# Nanobody design against a mite LC3C-like protein

The target is microtubule-associated proteins 1A/1B light chain 3C-like, from the mite family Pyroglyphidae.

Target sequence: MPFNITFLRKNRQENEKTFKQRKSFAMRREEVLGIRAKFPNKIPIIVERSTKERYLPRLDKTKFLVPQELTMGRFMTVIRNRMNLNGRQSLHFMINNQTIVVEMSRTMNEIYKEHKDKDGFLYITYSSQENFG

Starting nanobody (VHH): QVQLVESGGGSVQAGGSLRLSCAASGYTSSISLMAWFRQAPGKGDERVAVIDTSSGSTNYADSVKGRFTISQDNAKNTVYLQMNSLKPEDTALYYCASLSRLGYEPDELNWGQGTQVTVSS

Co-folded model of the target and the binder:
């Protein structure tokens, strides 16, 4: 089969898609089962930039495994550090692409139990502005 | 799996020095970043210092620049935080964190239990 332009265009579109757009529910579910078997005490998280975000950088990785006891506040600090943000740059998390008020002292395990997706990942979207819909 | 154990905390007078250690064990070859964080009473977590374990590049919070130094001993899988010219405001629980890259798999975050530093005036 000779190389053709259609293959290259398809790959470009896949690189710009969200995790759910790139992978079927069955594939995502299988990934979580594998992760949970190998790392039973870690919380699997997908962290993505809001599609409306224009200022904050895109993370080089979207998948994270975090300790169950890690608080949301500590996780936000880690993500700020990964993006090299100073203390004056705003960072907001949305769970399931919705503005959900979560105390910074809540553990990732508590948040996971309440808000995990049907596929088993916890989805977090970040932005510089509150209330993206 | 990576385990992190902090040590070296304690009580010291203002102007004094302490050296904290964070020993990593387990799958340490995958660690790409090590960092020191602190939580003071009534405050949120603050990243104090970070080191990229491959390049050796470091970064510090403005509140500690010139006073604290993060360093690593890769042969011992250990990072250190040398804390000089300590102030009462440096009183906090200090803990280390690591970020491991697992190839194509998710990045794994690990977090230590912490070591208390108390600076009296």
């Amino acid at each position: 089969m000779p190389f053709n332009i259609t293959f290259l265009r398809k790959n470009r579109q896949e690189n710009e898609k969200t995790f759910k757009q790139r992978k079927s529910f069955a594939m995502r579910r299988e990934e979580v089962l594998g992760i949970r078997a190998k790392f039973p005490n870690k919380i699997p998280i997908i962290v993505e930039r809001s599609t409306k975000e224009r200022y904050l950088p895109r993370l080089d990785k979207t998948k994270f495994l975090v300790p169950q006891e890690l608080t949301m506040g500590r996780f936000m600090t880690v993500i700020r550090n990964r993006m090299n943000l100073n203390g004056r740059q705003s960072l907001h998390f949305m769970i399931n692409n919705q503005t959900i008020v979560v105390e910074m002292s809540r553990t990732m395990n508590e948040i996971y139990k309440e808000h995990k997706d049907k596929d088993g990942f916890l989805y977090i979207t970040y932005s510089s502005q509150e209330n993206f819909g | 799996q990576v385990q992190l154990v902090e040590s070296g905390g304690g009580s010291v007078q203002a102007g004094g020095s302490l050296r904290l250690s964070c020993a990593a064990s387990g799958y340490t070859s995958s660690i790409s970043l090590m960092a020191w964080f602190r939580q003071a009473p009534g405050k949120g977590d603050e990243r104090v210092a970070v080191i990229d374990t491959s390049s050796g590049s470091t970064n510090y919070a403005d509140s500690v620049k010139g006073r604290f130094t993060i360093s690593q001993d890769n042969a011992k899988n250990t990072v250190y935080l040398q804390m000089n010219s300590l102030k009462p405001e440096d009183t906090a629980l200090y803990y280390c964190a690591s970020l491991s890259r697992l190839g194509y798999e998710p990045d794994e975050l690990n977090w230590g239990q912490g070591t208390q530093v108390t600076v009296s005036s």

The site on the target comprises strand residues Lys42 and Lys63 through Pro67, helical residues Glu31, Ile35, Arg74, Thr77, Val78, Asn81 and Arg82, and loop residues Phe39, Lys61 and Leu70. It mixes hydrophobic surface with positive charge. The binder's CDR3 meets the strands, while its framework rests against the helix carrying target Arg74.

Numbering is sequential along each chain and follows no antibody scheme. Every structure, and every gain, loss or tie, is computed rather than measured. Each design edits the current lead, initially the starting nanobody.

## 1. Y104T

Threonine replaces CDR3 Tyr104, which only grazes target Lys63. Predicted binding is improved, and this design becomes the current lead. Thr104 makes the same marginal contact, so the contacts do not explain the gain.

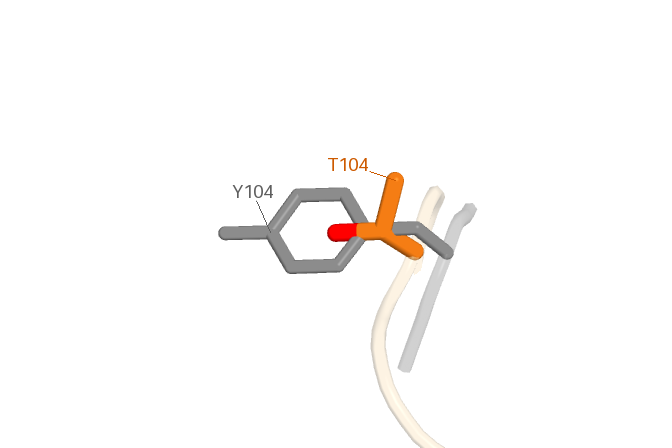
Y104T, with the old side chain gray and the new one orange; target residues, blue in close-ups, are too distant to appear here. The close-ups each come from a single predicted structure, whose polar contacts are dashed; some don't hold up in repeat predictions, and the text doesn't count them.

## 2. N110T

CDR3 Asn110, which hydrogen-bonds to target Lys42, becomes threonine. Predicted affinity decreases sharply, and the binder cannot be placed reliably. Threonine is polar too, but it branches next to the backbone, a shape that may fit poorly here.

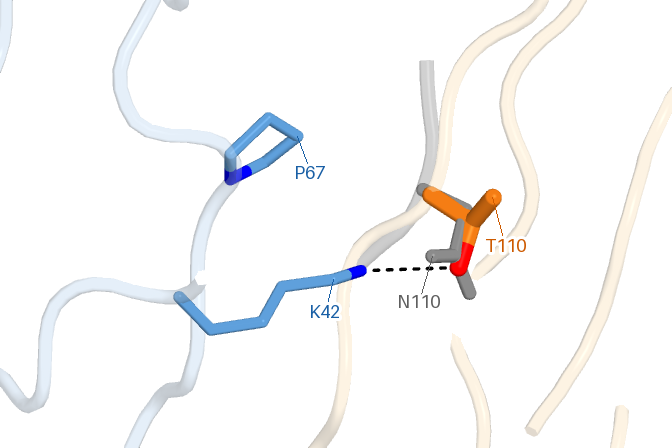
N110T beside target Lys42 and Pro67.

## 3. P106I

Isoleucine replaces CDR3 Pro106, which rests against target Ile35, Lys63, Phe64 and Leu65. The design ranks much higher and becomes the current lead.

Ile106 keeps these contacts except Phe64, and binder Arg101 now lies near the like-charged target Lys61. Neither change obviously helps. Isoleucine may fill the hydrophobic space between target Ile35 and Leu65 better, or losing the proline ring may let the backbone relax.

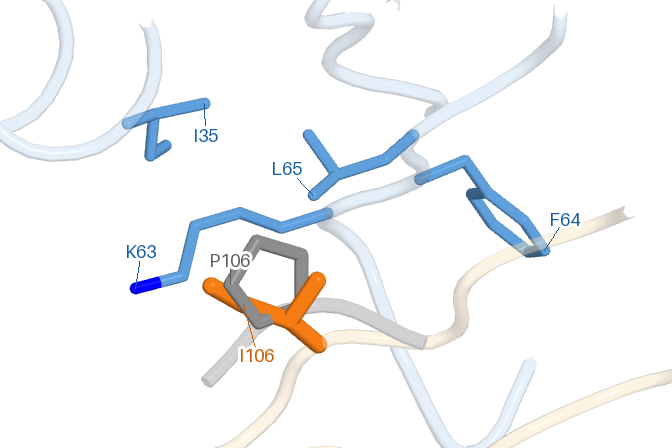
P106I among target Ile35, Lys63, Phe64 and Leu65.

## 4. N110V

Binder Asn110, the hydrogen-bond partner of target Lys42, changes to valine. The edit is predicted to diminish binding greatly.

Val110 only brushes target Lys42 and Pro67. Binder Leu99 and Leu109 gain contacts with target Arg82 and Leu70, respectively, while binder Asp45 leaves target Thr77. Valine branches like threonine and its side chain cannot hydrogen-bond, and both features probably hurt.

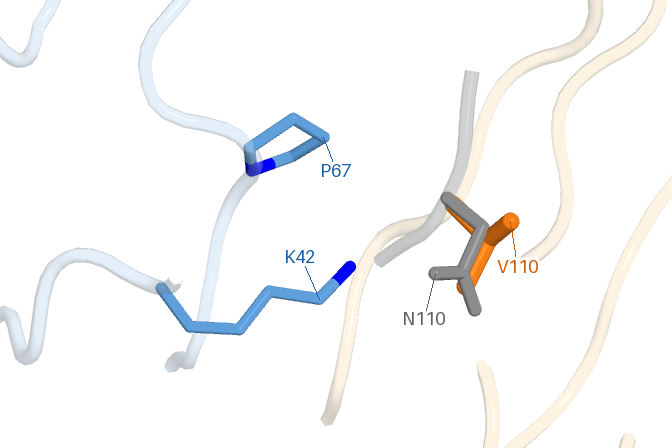
N110V with target Lys42 and Pro67.

## 5. I106R

Arginine replaces binder Ile106, which lies against target Ile35, Lys63 and Leu65. Predicted binding is reduced, so isoleucine stays.

Arg106 forms a salt bridge with target Glu31 and still touches Ile35, but it loses Leu65 and brings positive charge next to Lys63. The ion pair apparently cannot repay the lost hydrophobic packing and added repulsion.

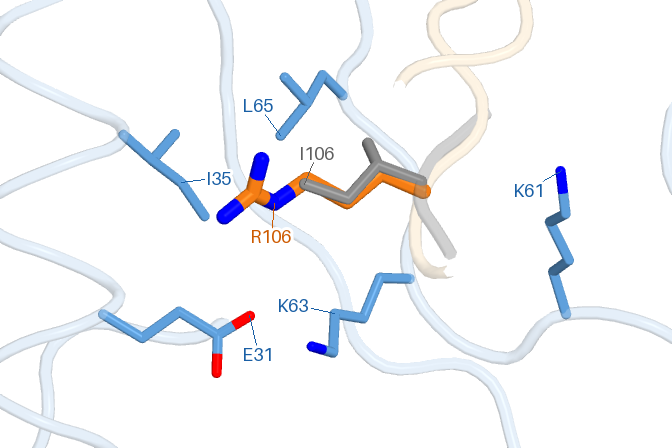
I106R amid target Glu31, Ile35, Lys61, Lys63 and Leu65.

## 6. L99I

CDR3 Leu99, in faint contact with target Arg82, becomes isoleucine. Predicted binding is essentially unchanged, and the current lead keeps leucine. Ile99 sits more closely against Arg82, while binder Gln1 loses a hydrogen bond to the backbone of target Lys38. These small changes may cancel or simply matter little.

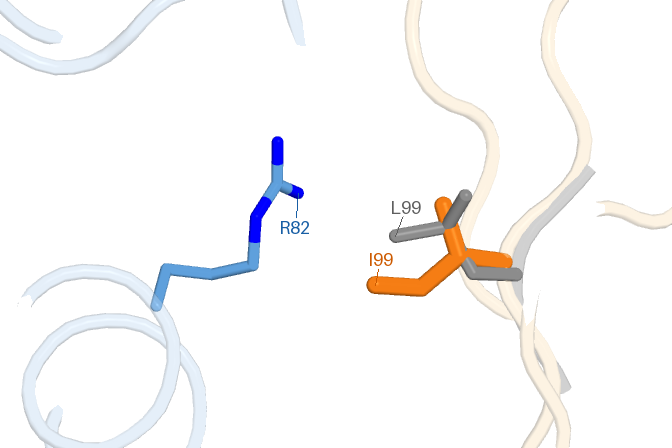
L99I next to target Arg82.

## 7. N110S

Serine replaces binder Asn110, whose amide lies at the interface with a hydrogen bond to target Lys42. This design ranks lower. Ser110 still hydrogen-bonds to Lys42, which suggests that the bond alone is not enough and that asparagine's reach or geometry also counts.

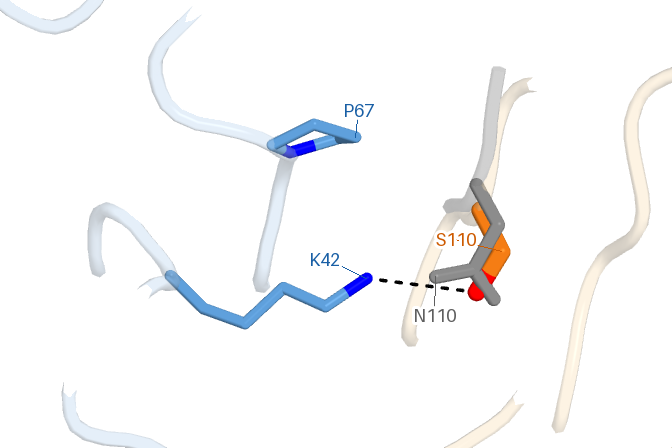
N110S near target Lys42 and Pro67.

## 8. R101W

CDR3 Arg101 forms a salt bridge with target Asp60 while lying near the positive Lys61 and Arg82. With tryptophan in its place, predicted affinity decreases steeply.

Trp101 merely skims target Lys61. The edit removes charge repulsion, but it also trades the salt bridge for a bulky ring with little to rest on, which may explain the loss.

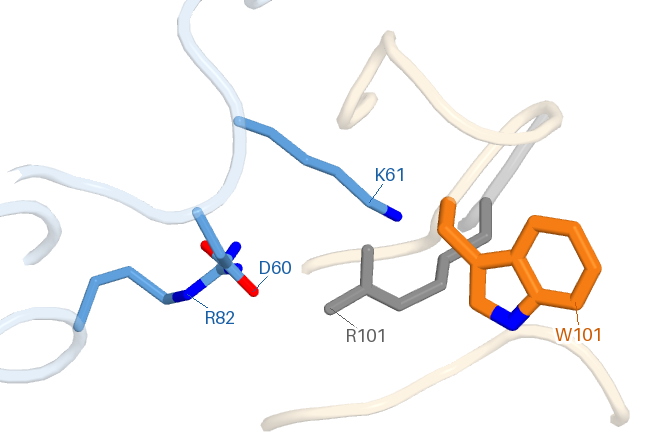
R101W with target Asp60, Lys61 and Arg82.

## 9. L109T

Threonine replaces CDR3 Leu109, whose backbone hydrogen-bonds to target Lys42 and Leu65 and whose side chain meets Val66, Phe75 and Val78. Predicted binding is greatly reduced, and no dependable pose emerges. A short, polar side chain probably cannot fill this hydrophobic pocket.

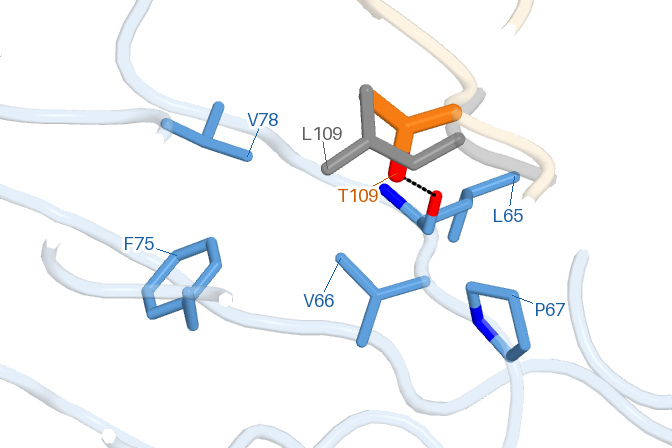
L109T among target Leu65, Val66, Pro67, Phe75 and Val78.

## 10. N110D

Binder Asn110, hydrogen-bonded to target Lys42, becomes the similarly shaped but negative aspartate. Predicted affinity decreases.

Asp110 makes a salt bridge with Lys42, and binder Gln1 exchanges its hydrogen bond to target Lys38 for contact with Lys42. Binder Glu108 already pairs with that lysine, so a second carboxylate may add too little to offset the cost of shedding water.

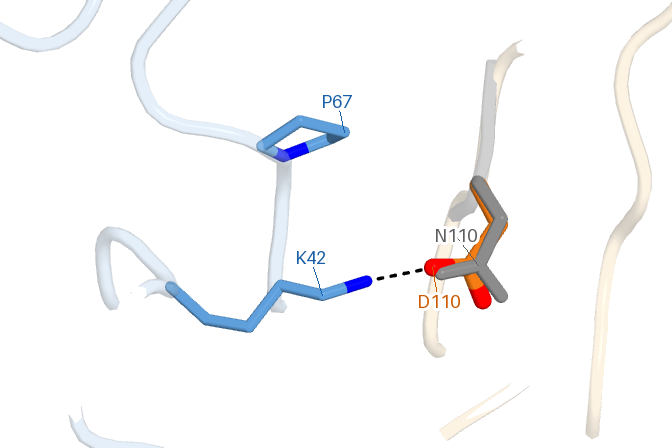
N110D alongside target Lys42 and Pro67.

## 11. D107L

Leucine replaces CDR3 Asp107. The aspartate touches target Lys61 and Phe64, forms a salt bridge with Arg82 and lies near the like-charged Asp60, while its backbone pairs with those of Lys63 and Leu65. The edit is predicted to boost binding and joins the current lead.

Leu107 keeps the backbone bonds and lies against target Lys61, Phe64 and Arg82. Binder Leu99 gains contact with target Arg82, and binder Leu109 with target Pro67 and Leu70. Binder Asp45 and Trp111 lose target Thr77 and Val78, respectively, and binder Arg101 loses its salt bridge to target Asp60.

The aromatic ring and the hydrocarbon stems of lysine and arginine probably suit leucine, and relief of repulsion from Asp60 may help. The result also suggests that the lost salt bridge is not the whole explanation for R101W.

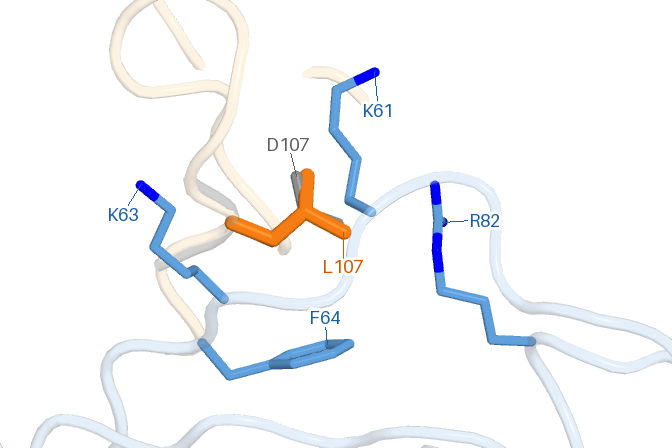
D107L against target Lys61, Lys63, Phe64 and Arg82.

## 12. L109E

Binder Leu109, now contacting target Val66, Pro67, Leu70 and Val78, changes to glutamate. The design ranks far lower, and its placement is uncertain. Burying a carboxylate among these nonpolar residues is likely to be costly.

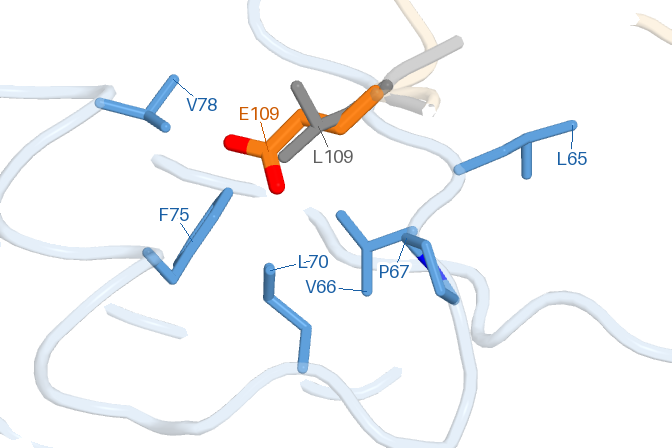
L109E laid onto the current lead's pose, with target Val66, Pro67, Leu70, Phe75 and Val78.

## 13. E108T

Threonine replaces CDR3 Glu108, which lies along target Lys42 and Leu65 and forms a salt bridge with the lysine. Predicted binding is sharply reduced, with no trustworthy pose to inspect. Being short and neutral, threonine presumably cannot reproduce glutamate's reach or charge pairing.

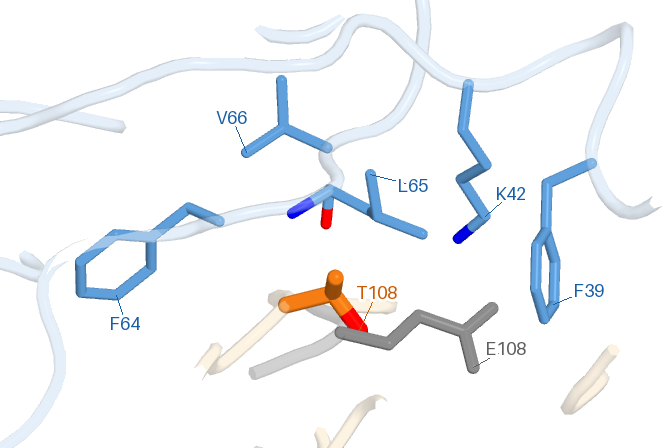
E108T overlaid on the current lead's pose, with target Phe39, Lys42, Phe64, Leu65 and Val66.

## 14. I106T

Binder Ile106, in contact with target Ile35, Lys63 and Leu65, becomes threonine. The edit is predicted to diminish binding.

Thr106 retains Lys63 and Leu65 but no longer reaches Ile35. Binder Glu105 gains a salt bridge to target Arg22 and a backbone hydrogen bond to Lys63, and binder Glu108 meets target Phe39. These additions seem not to compensate for a smaller, more polar side chain on the hydrophobic patch.

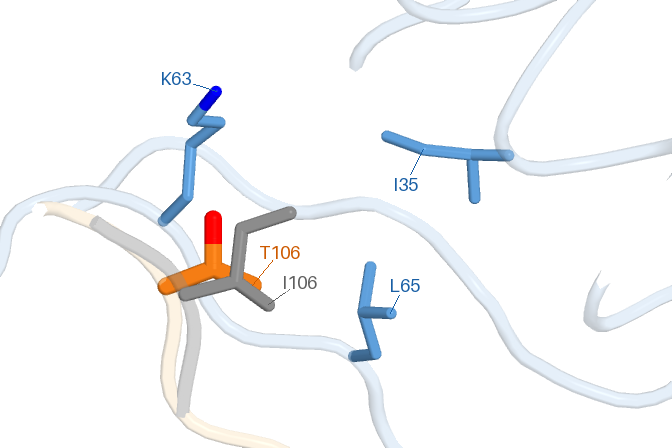
I106T beside target Ile35, Lys63 and Leu65.

## 15. L99W

Tryptophan replaces binder Leu99, which now leans on target Arg82. The design ranks about level with the current lead and is not carried forward.

Trp99 contacts target Phe64 and Val78 instead. Binder Leu33 and Trp111 pick up target Phe7 and Val78, respectively, and the backbone of binder Thr104 hydrogen-bonds to target Lys61. The added contacts bring no clear benefit, and the position appears to tolerate different hydrophobic shapes.

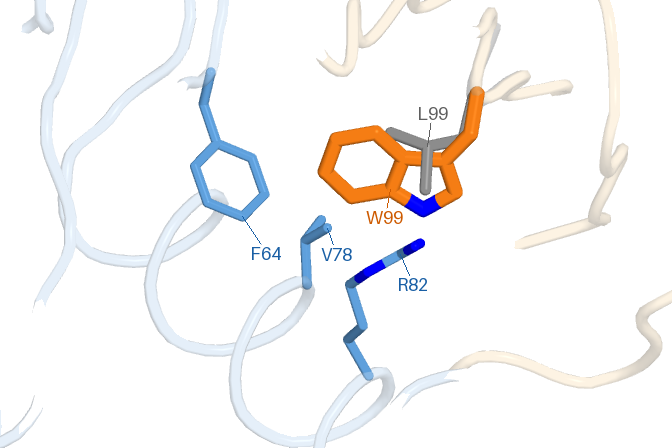
L99W near target Phe64, Val78 and Arg82.

## 16. L109P

Proline replaces binder Leu109, which occupies the pocket by target Val66 and Val78 and pairs with the backbone of Leu65. Predicted affinity decreases greatly, and the bound arrangement is unresolved. Proline lacks both a backbone NH and leucine's reach, so it probably disturbs strand pairing as well as packing.

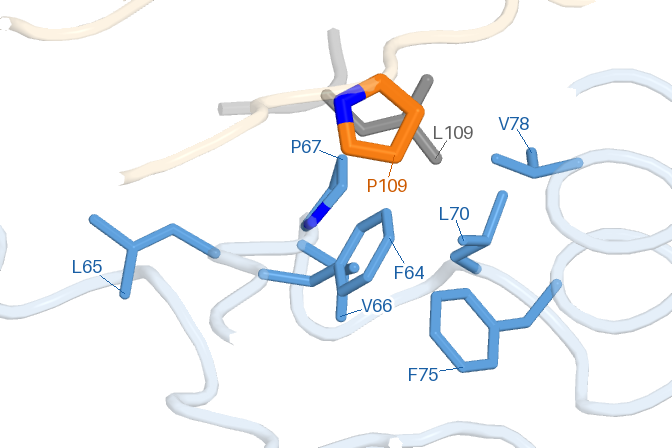
L109P placed on the current lead's pose, with target Leu65, Val66, Leu70, Phe75 and Val78.

## 17. L109R

Binder Leu109, nestled against target Val66, Pro67, Leu70 and Val78, becomes arginine. This design ranks much lower and yields no reliable pose. A long, positive side chain likely suits neither the nonpolar pocket nor its basic surroundings.

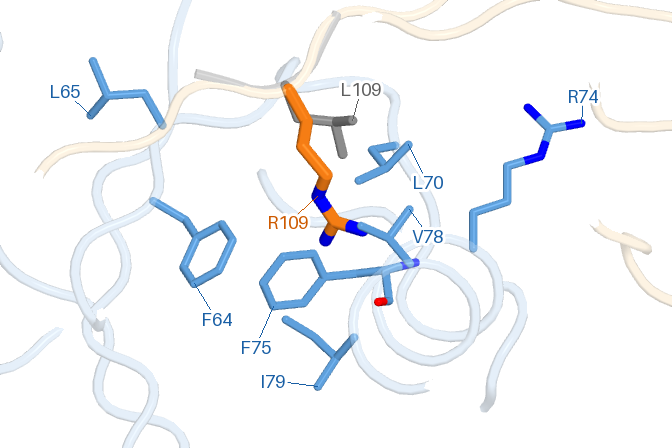
L109R superimposed on the current lead's pose, with target Leu70, Arg74, Phe75, Val78 and Ile79.

## 18. L109V

Valine replaces binder Leu109 at its contact with target Val66, Pro67, Leu70 and Val78. Predicted binding is strongly reduced.

The pose shifts, leaving Val109 only glancing off target Lys61 and Lys63. Framework Gln39 loses its hydrogen bond to target Arg74, and framework Asp45 loses its packing there. Hydrophobicity alone seems insufficient without leucine's length and shape.

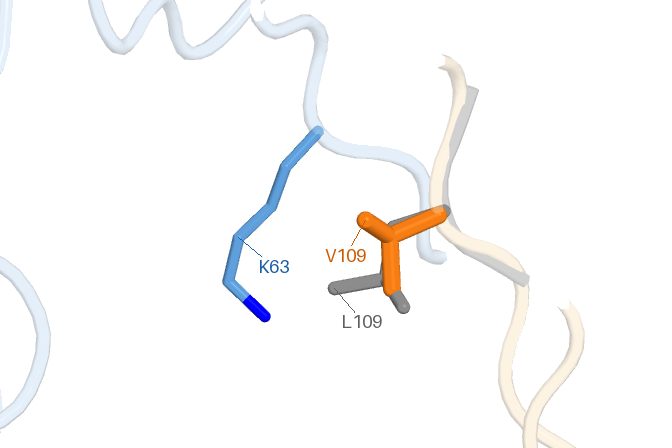
L109V near target Lys63, with the current lead laid onto the new pose.

## The best design and what the target favors

The best design is Y104T+P106I+D107L. It ranks far higher than the starting nanobody, and its interface is predicted with confidence.

Final sequence: QVQLVESGGGSVQAGGSLRLSCAASGYTSSISLMAWFRQAPGKGDERVAVIDTSSGSTNYADSVKGRFTISQDNAKNTVYLQMNSLKPEDTALYYCASLSRLGTEILELNWGQGTQVTVSS

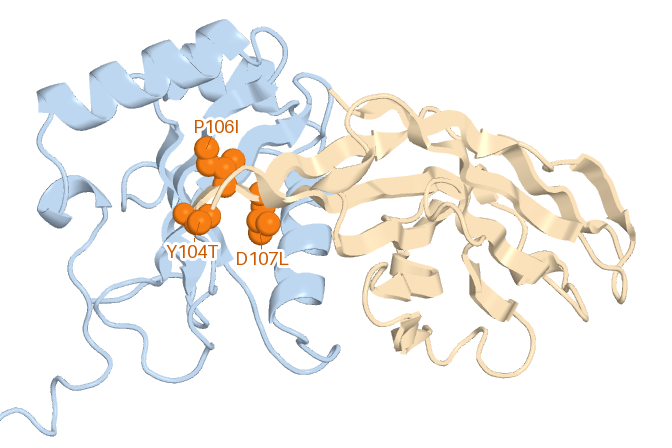
The final complex, with the target pale blue, the binder pale orange and the side chains of Y104T+P106I+D107L as orange spheres.

The predictions favor a CDR3 that pairs its backbone with target Lys63 and Leu65 and presents well-fitted aliphatic side chains. Binder Ile106 covers target Ile35 and Leu65, binder Leu107 lies on target Phe64, and binder Leu109 fills the pocket around target Val66, Leu70 and Val78. Every replacement tried for Leu109, whether smaller, polar, charged or cyclic, ranks far lower.

Around target Lys42, the predictions favor binder Glu108 for a salt bridge and Asn110 for a hydrogen bond. They also prefer arginine to tryptophan at binder position 101 and threonine to tyrosine at 104, for less clear reasons, while 99 accepts leucine, isoleucine or tryptophan. Framework Gln39, Asp45, Tyr95 and Trp111 surround target Arg74, though no edit tests their contribution.

The predictions argue against threonine at binder positions 106 and 108 through 110, and against valine at 109 or 110. They also discourage adding charge just to make a salt bridge, since I106R and N110D each form one and still rank lower.